Interviewer: The target is a putative integron gene cassette protein from an uncultured bacterium, possibly just one domain.

Target sequence: MPMNIKGLFEVAVKVKNLEKSSQFYTEILGFEAGLLDSARRWNFLWVSGRAGMVVLQEEKENWQQQHFSFRVEKSEIEPLKKALESKGVSVHGPVNLEWMQAVSLYFADPNGHALEFTAL

Starting nanobody: QVQLQESGGGLVQAGGSLRLSCAASGNIIILLNAGWYRQAPGKEREFVAGIGSGGLTGYADSVKGRFTISRDNAKNTVYLQMNSLKPEDTAVYYCAVLVLVLGDGLEFPDYWGQGTQVTVSS

Co-folded model of the target and the binder:
């Protein structure tokens, strides 16, 4: 029986400094603020309206490297690269991912996570 | 400083098999993407097979069903199993990887192997 899963909704992102990472994900990447849980040091950010969620979780002792990608359109790859670079983010790409007929941009967040924009 | 060591090429009869290996060494945080490309004399380099960080694979139409790409993340090594080889598979095969490394900051460089000759005789 196939499951009727509609896609990935949420990723938890471990961050070294909640305020600095919140600034990056909202001001640089344009994610919309949702709920700030000051007690746990978690910030819930909307991605593309209500299509998904990034949850920034401050972690100082058990932080580990993460890698994740956000889906974008092919027509947006060059504008997104320019937008990131104009805001001081070093970007690698466009990279052709020929095995999946996709194009990606790679960049780092303030924590050192490997971020990606992928267009199918 | 990342280095790629390719191995497994050589001369083989049509219908035979070879397994290529590409071991990445150095200060690698993540091996993100890897692939195999080939170039025959007088032709442009062409894509053969690729594998993403999560293991998703893709193949050129000319090799589907005969070649299999795989990776061993613990060893930062990528493999190409080539079965049912044909004379038209004759080429220099290149491994390519995209990695995350720590240089002066975090960087996403591409590295290419030196190439390994595969010759398929009839």
């Amino acid at each position: 029986m196939p499951m009727n899963i509609k896609g990935l909704f949420e990723v938890a992102v471990k961050v070294k400094n909640l305020e600095k990472s919140s600034q990056f994900y909202t001001e640089i990447l344009g994610f919309e603020a949702g709920l700030l849980d000051s007690a746990r040091r978690w910030n819930f950010l909307w991605v593309s309206g209500r299509a998904g969620m990034v949850v920034l979780q401050e972690e100082k002792e058990n932080w580990q490297q993460q890698h994740f990608s956000f889906r974008v359109e092919k027509s947006e790859i060059e504008p997104l690269k320019k937008a990131l670079e104009s805001k001081g983010v070093s970007v690698h790409g466009p990279v052709n991912l020929e095995w999946m007929q996709a194009v990606s941009l790679y960049f780092a967040d303030p924590n050192g996570h490997a971020l990606e924009f992928t267009a199918l | 400083q990342v280095q790629l060591q390719e191995s497994g090429g050589g001369l083989v009869q049509a219908g035979g098999s070879l397994r290529l290996s590409c071991a990445a060494s150095g200060n690698i945080i993540i091996l993100l993407n890897a692939g195999w490309y080939r170039q025959a004399p007088g032709k442009e380099r062409e894509f053969v097979a690729g594998i993403g960080s999560g293991g998703l694979t893709g193949y050129a139409d000319s090799v589907k069903g005969r070649f299999t790409i795989s990776r061993d993340n613990a060893k930062n090594t990528v493999y190409l199993q080539m079965n049912s080889l044909k004379p038209e598979d004759t080429a220099v095969y290149y491994c390519a990887v995209l990695v995350l490394v720590l240089g002066d900051g975090l960087e996403f460089p591409d590295y290419w192997g030196q190439g390994t000759q595969v010759t398929v005789s009839s």

Where is the site?

Designer: It spans target strands bearing H67, Y106 and A114, loop residues Q65 and H92, and a helix carrying W99 and M100. Numbering runs sequentially along each chain, without an antibody scheme. All structures and binding outcomes here are computed, not measured.

Interviewer: The first step makes two binder replacements in CDR3, L100W and F108S. L100 grazes target Q65, G112 and A114; F108 lies against target H92, Y106, F107 and A114. Is binding more or less avid?

Designer: Far less, the prediction says, with no reliable pose. Losing the broad phenyl contact could explain it, as could tryptophan's bulk.

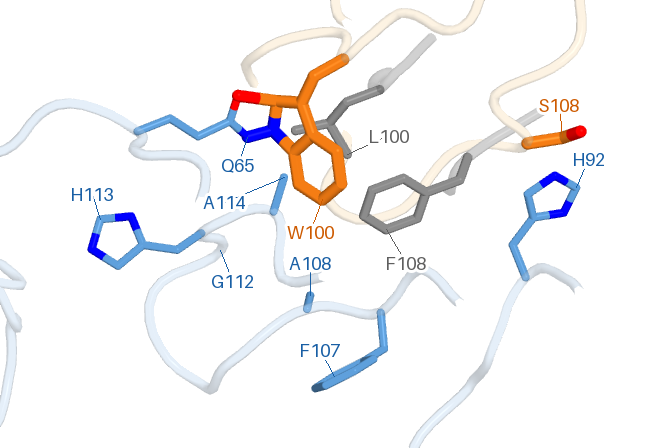
F108S and L100W near target H92, F107 and A114, with old side chains gray, new ones orange and target residues blue. In every panel, a dashed line is a polar contact in that particular model; only those that persist from model to model count as bonds in the text.

Interviewer: In CDR1, I30 touches target Q65, while N33 meets target W99 and hydrogen-bonds to Y106. Would I regret ordering I30Q with N33W?

Designer: Probably; predicted binding gets much worse, and the pose is uncertain. Tryptophan may crowd the target's aromatics, though glutamine could share the blame.

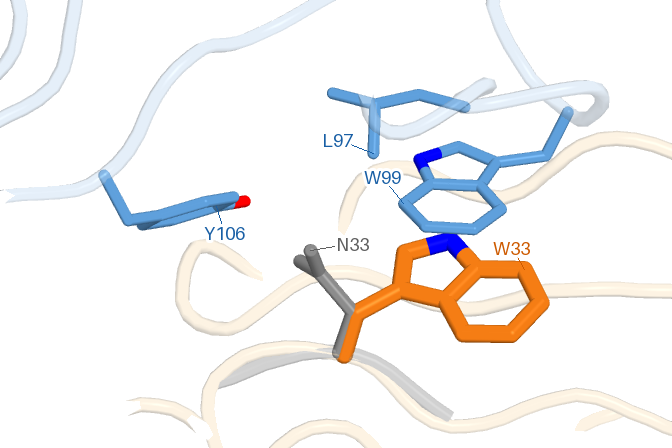
N33W overlaid on the incumbent's pose, beside target L97, W99 and Y106.

Interviewer: S53, in CDR2, just reaches target H67. Is S53Y an improvement or a regression against the incumbent, our best so far?

Designer: A large predicted regression, without a convincing pose. Perhaps this version of the interface cannot accommodate the ring.

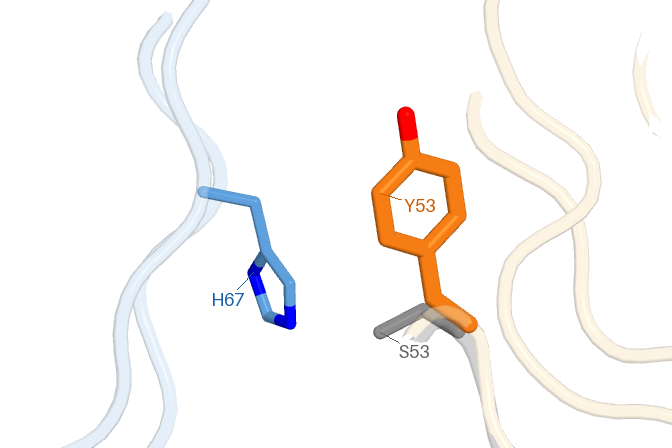
S53Y overlaid on the incumbent's pose, beside target H67.

Interviewer: How do L32H, G58E and L106N together change binding? L32 contacts target H67 and Y106, G58 skims target W99, and L106 covers target A108 and G112.

Designer: They erode predicted binding badly, leaving placement unclear. Making two contacting leucines polar plausibly costs hydrophobic burial, but the effects are inseparable.

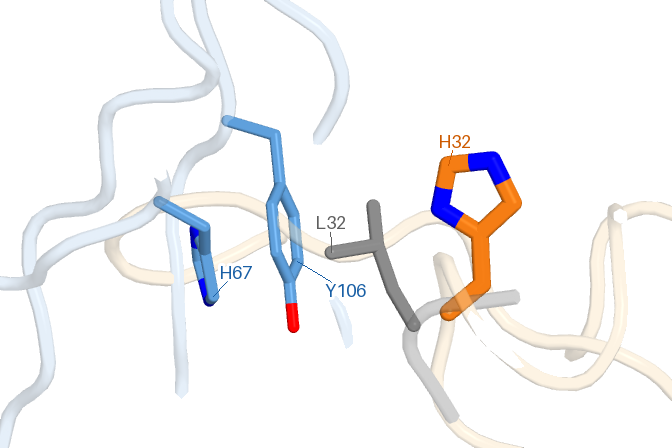
L32H overlaid on the incumbent's pose, beside target H67 and Y106.

Interviewer: I29 rests on target Q65, I51 brushes target W99, and L56 meets target M100. Do I29Y, I51L and L56N leave binding intact?

Designer: No, modelled binding is severely impaired, and no dependable pose emerges. Asparagine may suit the greasy methionine poorly, though any of the three could be responsible.

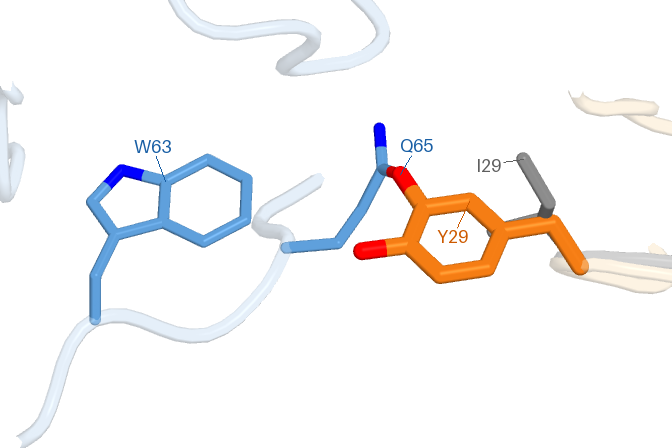
I29Y beside target W63 and Q65.

Interviewer: L100 still only grazes target Q65, G112 and A114. After L100F alone, is binding more or less avid?

Designer: More avid, the prediction suggests, so this becomes the incumbent. Phenylalanine sits firmly against all three. Target glycine and alanine offer little side-chain bulk, probably leaving space that a flat ring fills better than leucine.

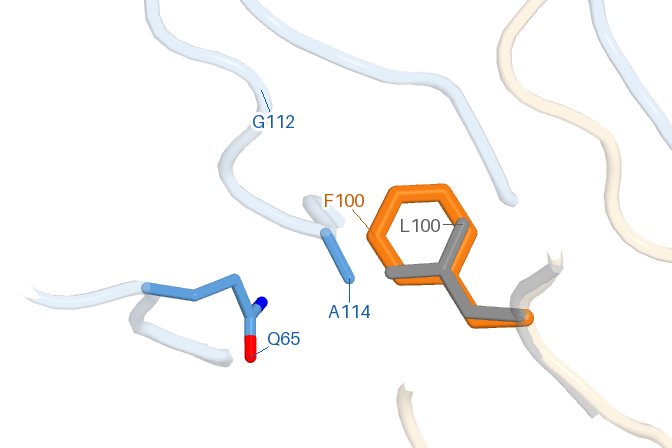
L100F beside target Q65, G112 and A114.

Interviewer: Would I regret ordering N33P, G52T and P109R? N33 has its contacts with target W99 and Y106, G52 skims W99, and P109 has no steady partner.

Designer: No, predicted binding improves, and all three carry forward. P33 gives up the hydrogen bond but nestles against target L97, W99 and Y106. T52 presses on W99, while R109 only brushes target H92. Binder L56 trades packing on W99 for a backbone hydrogen bond to it; F100 loses target Q65, and L106 loses target A108. Compact side chains may fit this hydrophobic patch better, but no single replacement can claim the gain.

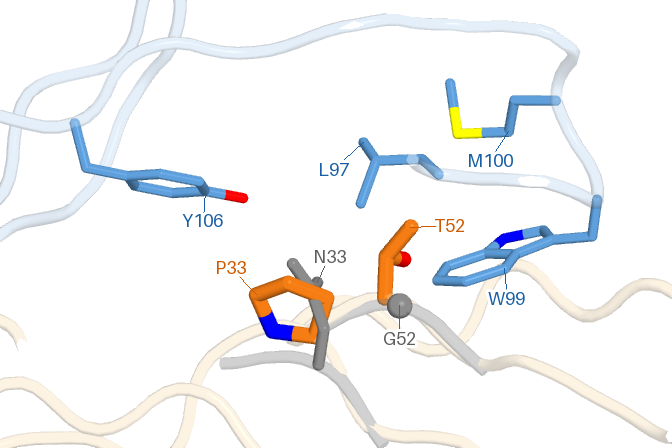
N33P and G52T beside target L97, W99, M100 and Y106.

Interviewer: S53 and G58 lightly touch target H67 and W99 respectively, and F100 now covers target A108, G112 and A114. Are S53E, G58P and F100L an improvement or a regression?

Designer: A steep regression in the prediction, with no trustworthy pose. Reverting to leucine presumably forfeits the ring's benefit, and the new charge or proline may add trouble.

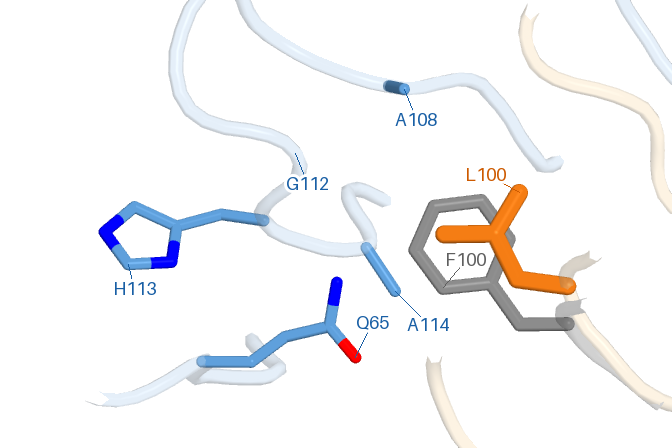
F100L beside target Q65, A108, G112 and A114.

Interviewer: How does S53Y with T57A change binding? S53 remains at the edge of target H67, and T57 hardly reaches target W99.

Designer: The pair boosts predicted binding and joins the incumbent. Y53 settles against H67, plausibly through ring-to-ring contact, while A57 stays peripheral. S53Y alone fared badly on the starting design, so its fit seems to depend on T57A, the intervening replacements, or both.

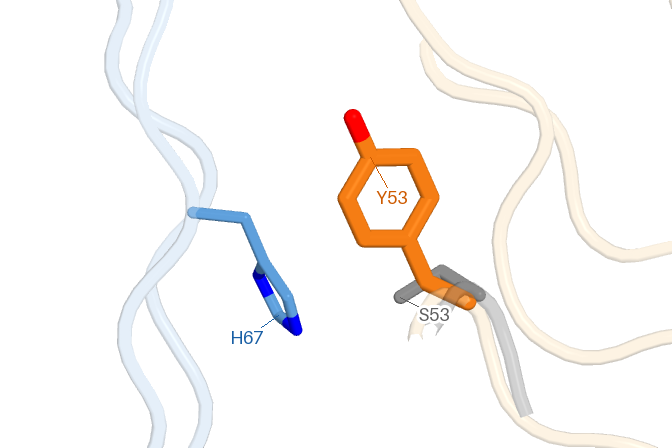
S53Y beside target H67.

Interviewer: Does I30M leave binding intact? The isoleucine leans on target Q65.

Designer: Yes, and the prediction improves, so it stays. M30 keeps that contact, and binder L32 gains target A114. An unbranched, flexible side chain may let CDR1 settle closer.

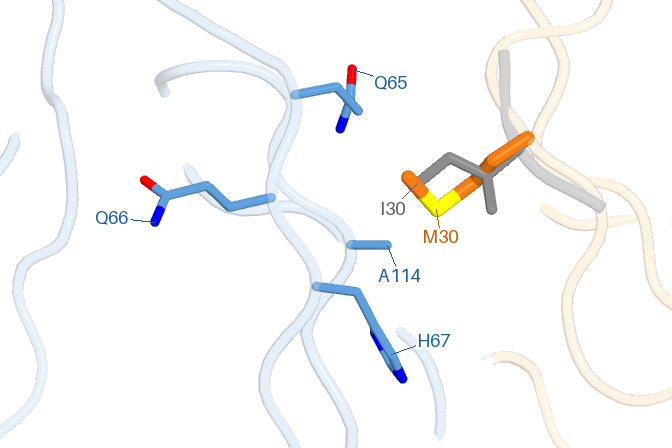
I30M beside target Q65, Q66, H67 and A114.

Interviewer: L32 now touches target H67, Y106 and A114. After L32F, is binding more or less avid?

Designer: Much less, according to the model. F32 keeps those partners and binder L106 picks up target G112, but binder Y53 loses H67. The larger ring may disturb its neighbour's fit.

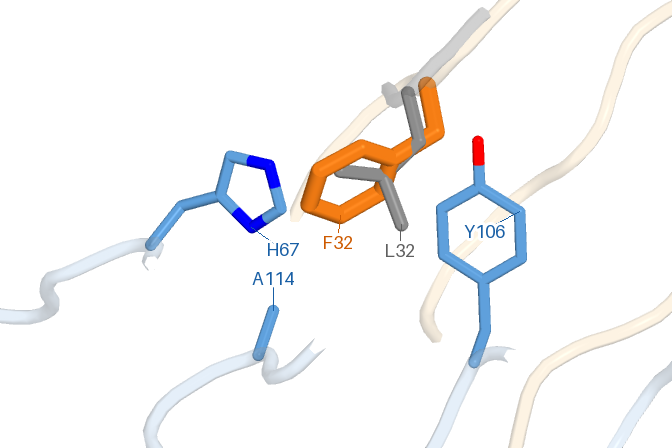
L32F beside target H67, Y106 and A114.

Interviewer: Would I regret ordering L32W, replacing that same leucine amid target H67, Y106 and A114?

Designer: Probably; predicted binding falls sharply, and the pose becomes doubtful. Together with phenylalanine, this suggests a space that suits leucine better than aromatic rings.

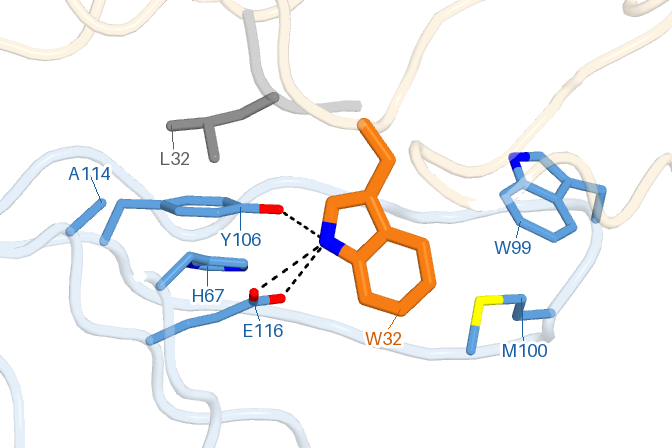
L32W amid target H67, W99, Y106 and A114.

Interviewer: G50 skims target W99, Y53 rests on target H67, and CDR3's L98 contacts target H92 and Y106. Are G50N, Y53S and L98R an improvement or a regression?

Designer: A major predicted regression, with no settled pose. Burying arginine's charge could be costly, but removing the tyrosine ring and enlarging the glycine confound that reading.

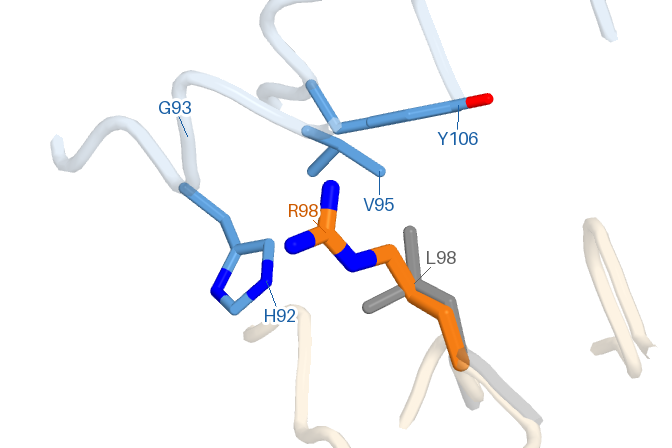
L98R overlaid on the incumbent's pose, beside target H92, V95 and Y106.

Interviewer: How does F108G change binding? F108 spans target H92, Y106, F107, A108 and A114, and its backbone hydrogen-bonds to H92.

Designer: It erodes modelled binding heavily. The hydrogen bond survives, but this position's packing vanishes. Binder F100 shifts from target G112 toward Y106 and F107, and L106 gains G112, while binder I29 and P33 lose target Q65 and W99 respectively. The ring appears to anchor the wider interface.

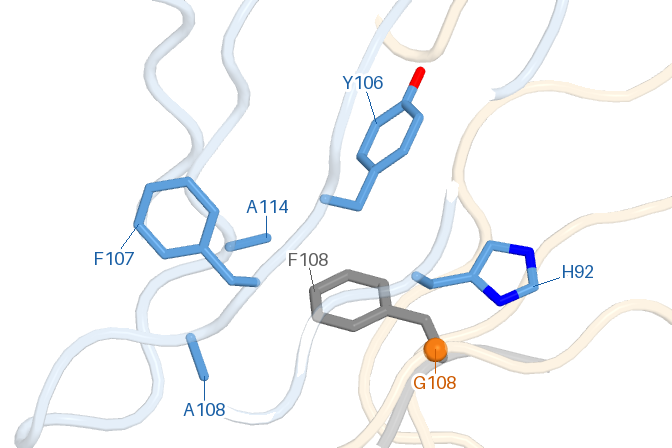
F108G beside target H92, Y106, F107, A108 and A114.

Interviewer: M30 lies against target Q65. Does M30P leave binding intact?

Designer: No, predicted binding is greatly impaired. P30 scarcely reaches Q65. Proline is shorter than methionine and may also constrain the loop unfavorably.

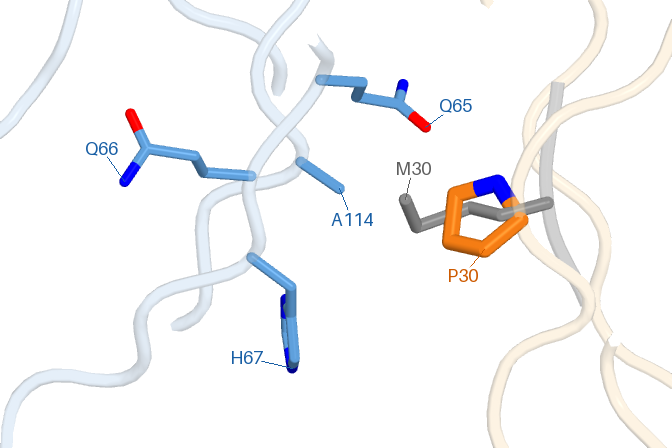
M30P beside target Q65, Q66, H67 and A114.

Interviewer: Y53 meets target H67, F100 covers target A108, G112 and A114, and D110 hydrogen-bonds to target H92. After Y53L, F100L and D110Y, is binding more or less avid?

Designer: Far less, by prediction. L53 retains H67, but L100 only grazes its patch and Y110 loses the hydrogen bond. Binder L32 releases target A114, although L106 gains target G112. Weaker packing and the missing polar contact may both contribute.

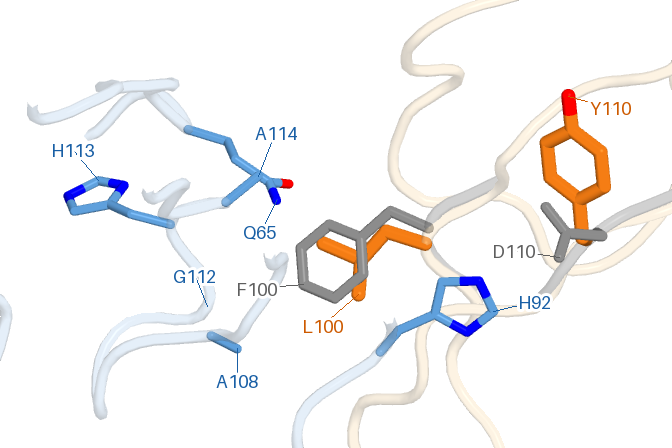
F100L and D110Y near target Q65, H92, G112 and A114.

Interviewer: Would I regret ordering L98G? That leucine sits against target H92 and Y106.

Designer: Probably; expected binding is far worse. G98 makes no steady contact, and binder F108 loses its backbone hydrogen bond to H92. Leucine likely both fills space and braces CDR3.

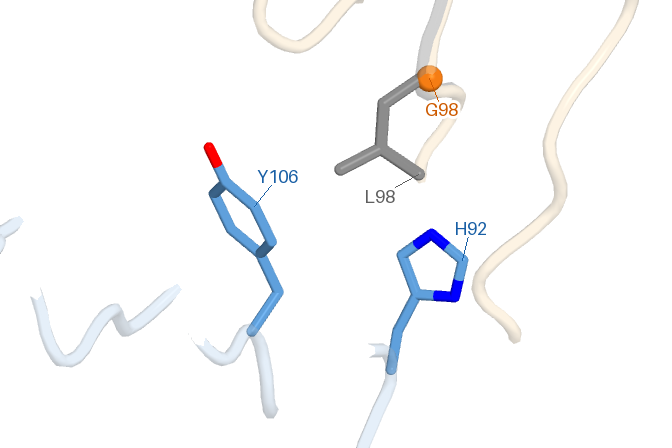
L98G beside target H92 and Y106.

Interviewer: Which design comes out best overall?

Designer: The incumbent carrying I30M, N33P, G52T, S53Y, T57A, L100F and P109R. It is predicted to bind far better than the start, with a confidently modelled interface.

Final sequence: QVQLQESGGGLVQAGGSLRLSCAASGNIIMLLPAGWYRQAPGKEREFVAGITYGGLAGYADSVKGRFTISRDNAKNTVYLQMNSLKPEDTAVYYCAVLVFVLGDGLEFRDYWGQGTQVTVSS

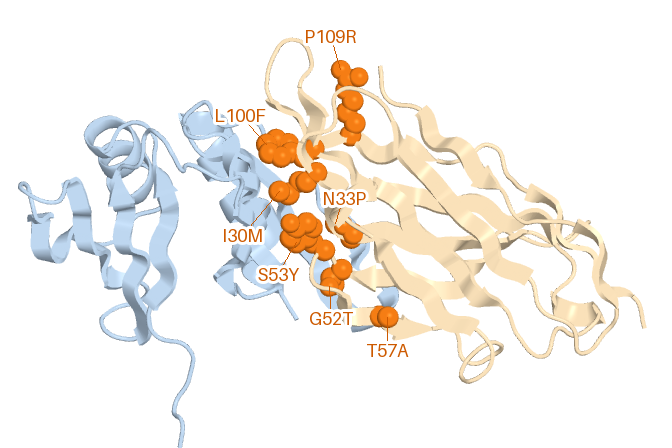
The final complex, with the target pale blue, the binder pale orange and side chains differing from the start as orange spheres.

Interviewer: What does this target want from a binder?

Designer: The predictions favor closely fitted hydrophobic side chains. In CDR3, that means phenylalanine at 108 across the target's strands, another at 100 over target A108, G112 and A114, and leucine at 98 against target H92 and Y106. In CDR1, they favor methionine at 30 beside target Q65 and leucine at 32 against target H67.

Binder P33, T52 and framework F47 surround target W99, L56 and D110 supply hydrogen bonds, and Y53 meets target H67, though their individual contributions remain uncertain and the tyrosine depends on context. The predictions argue against aromatics at binder position 32, proline at 30, and glycine at 98 or 108. More tentatively, since those replacements come in groups, they discourage making the contacting leucines polar or charged.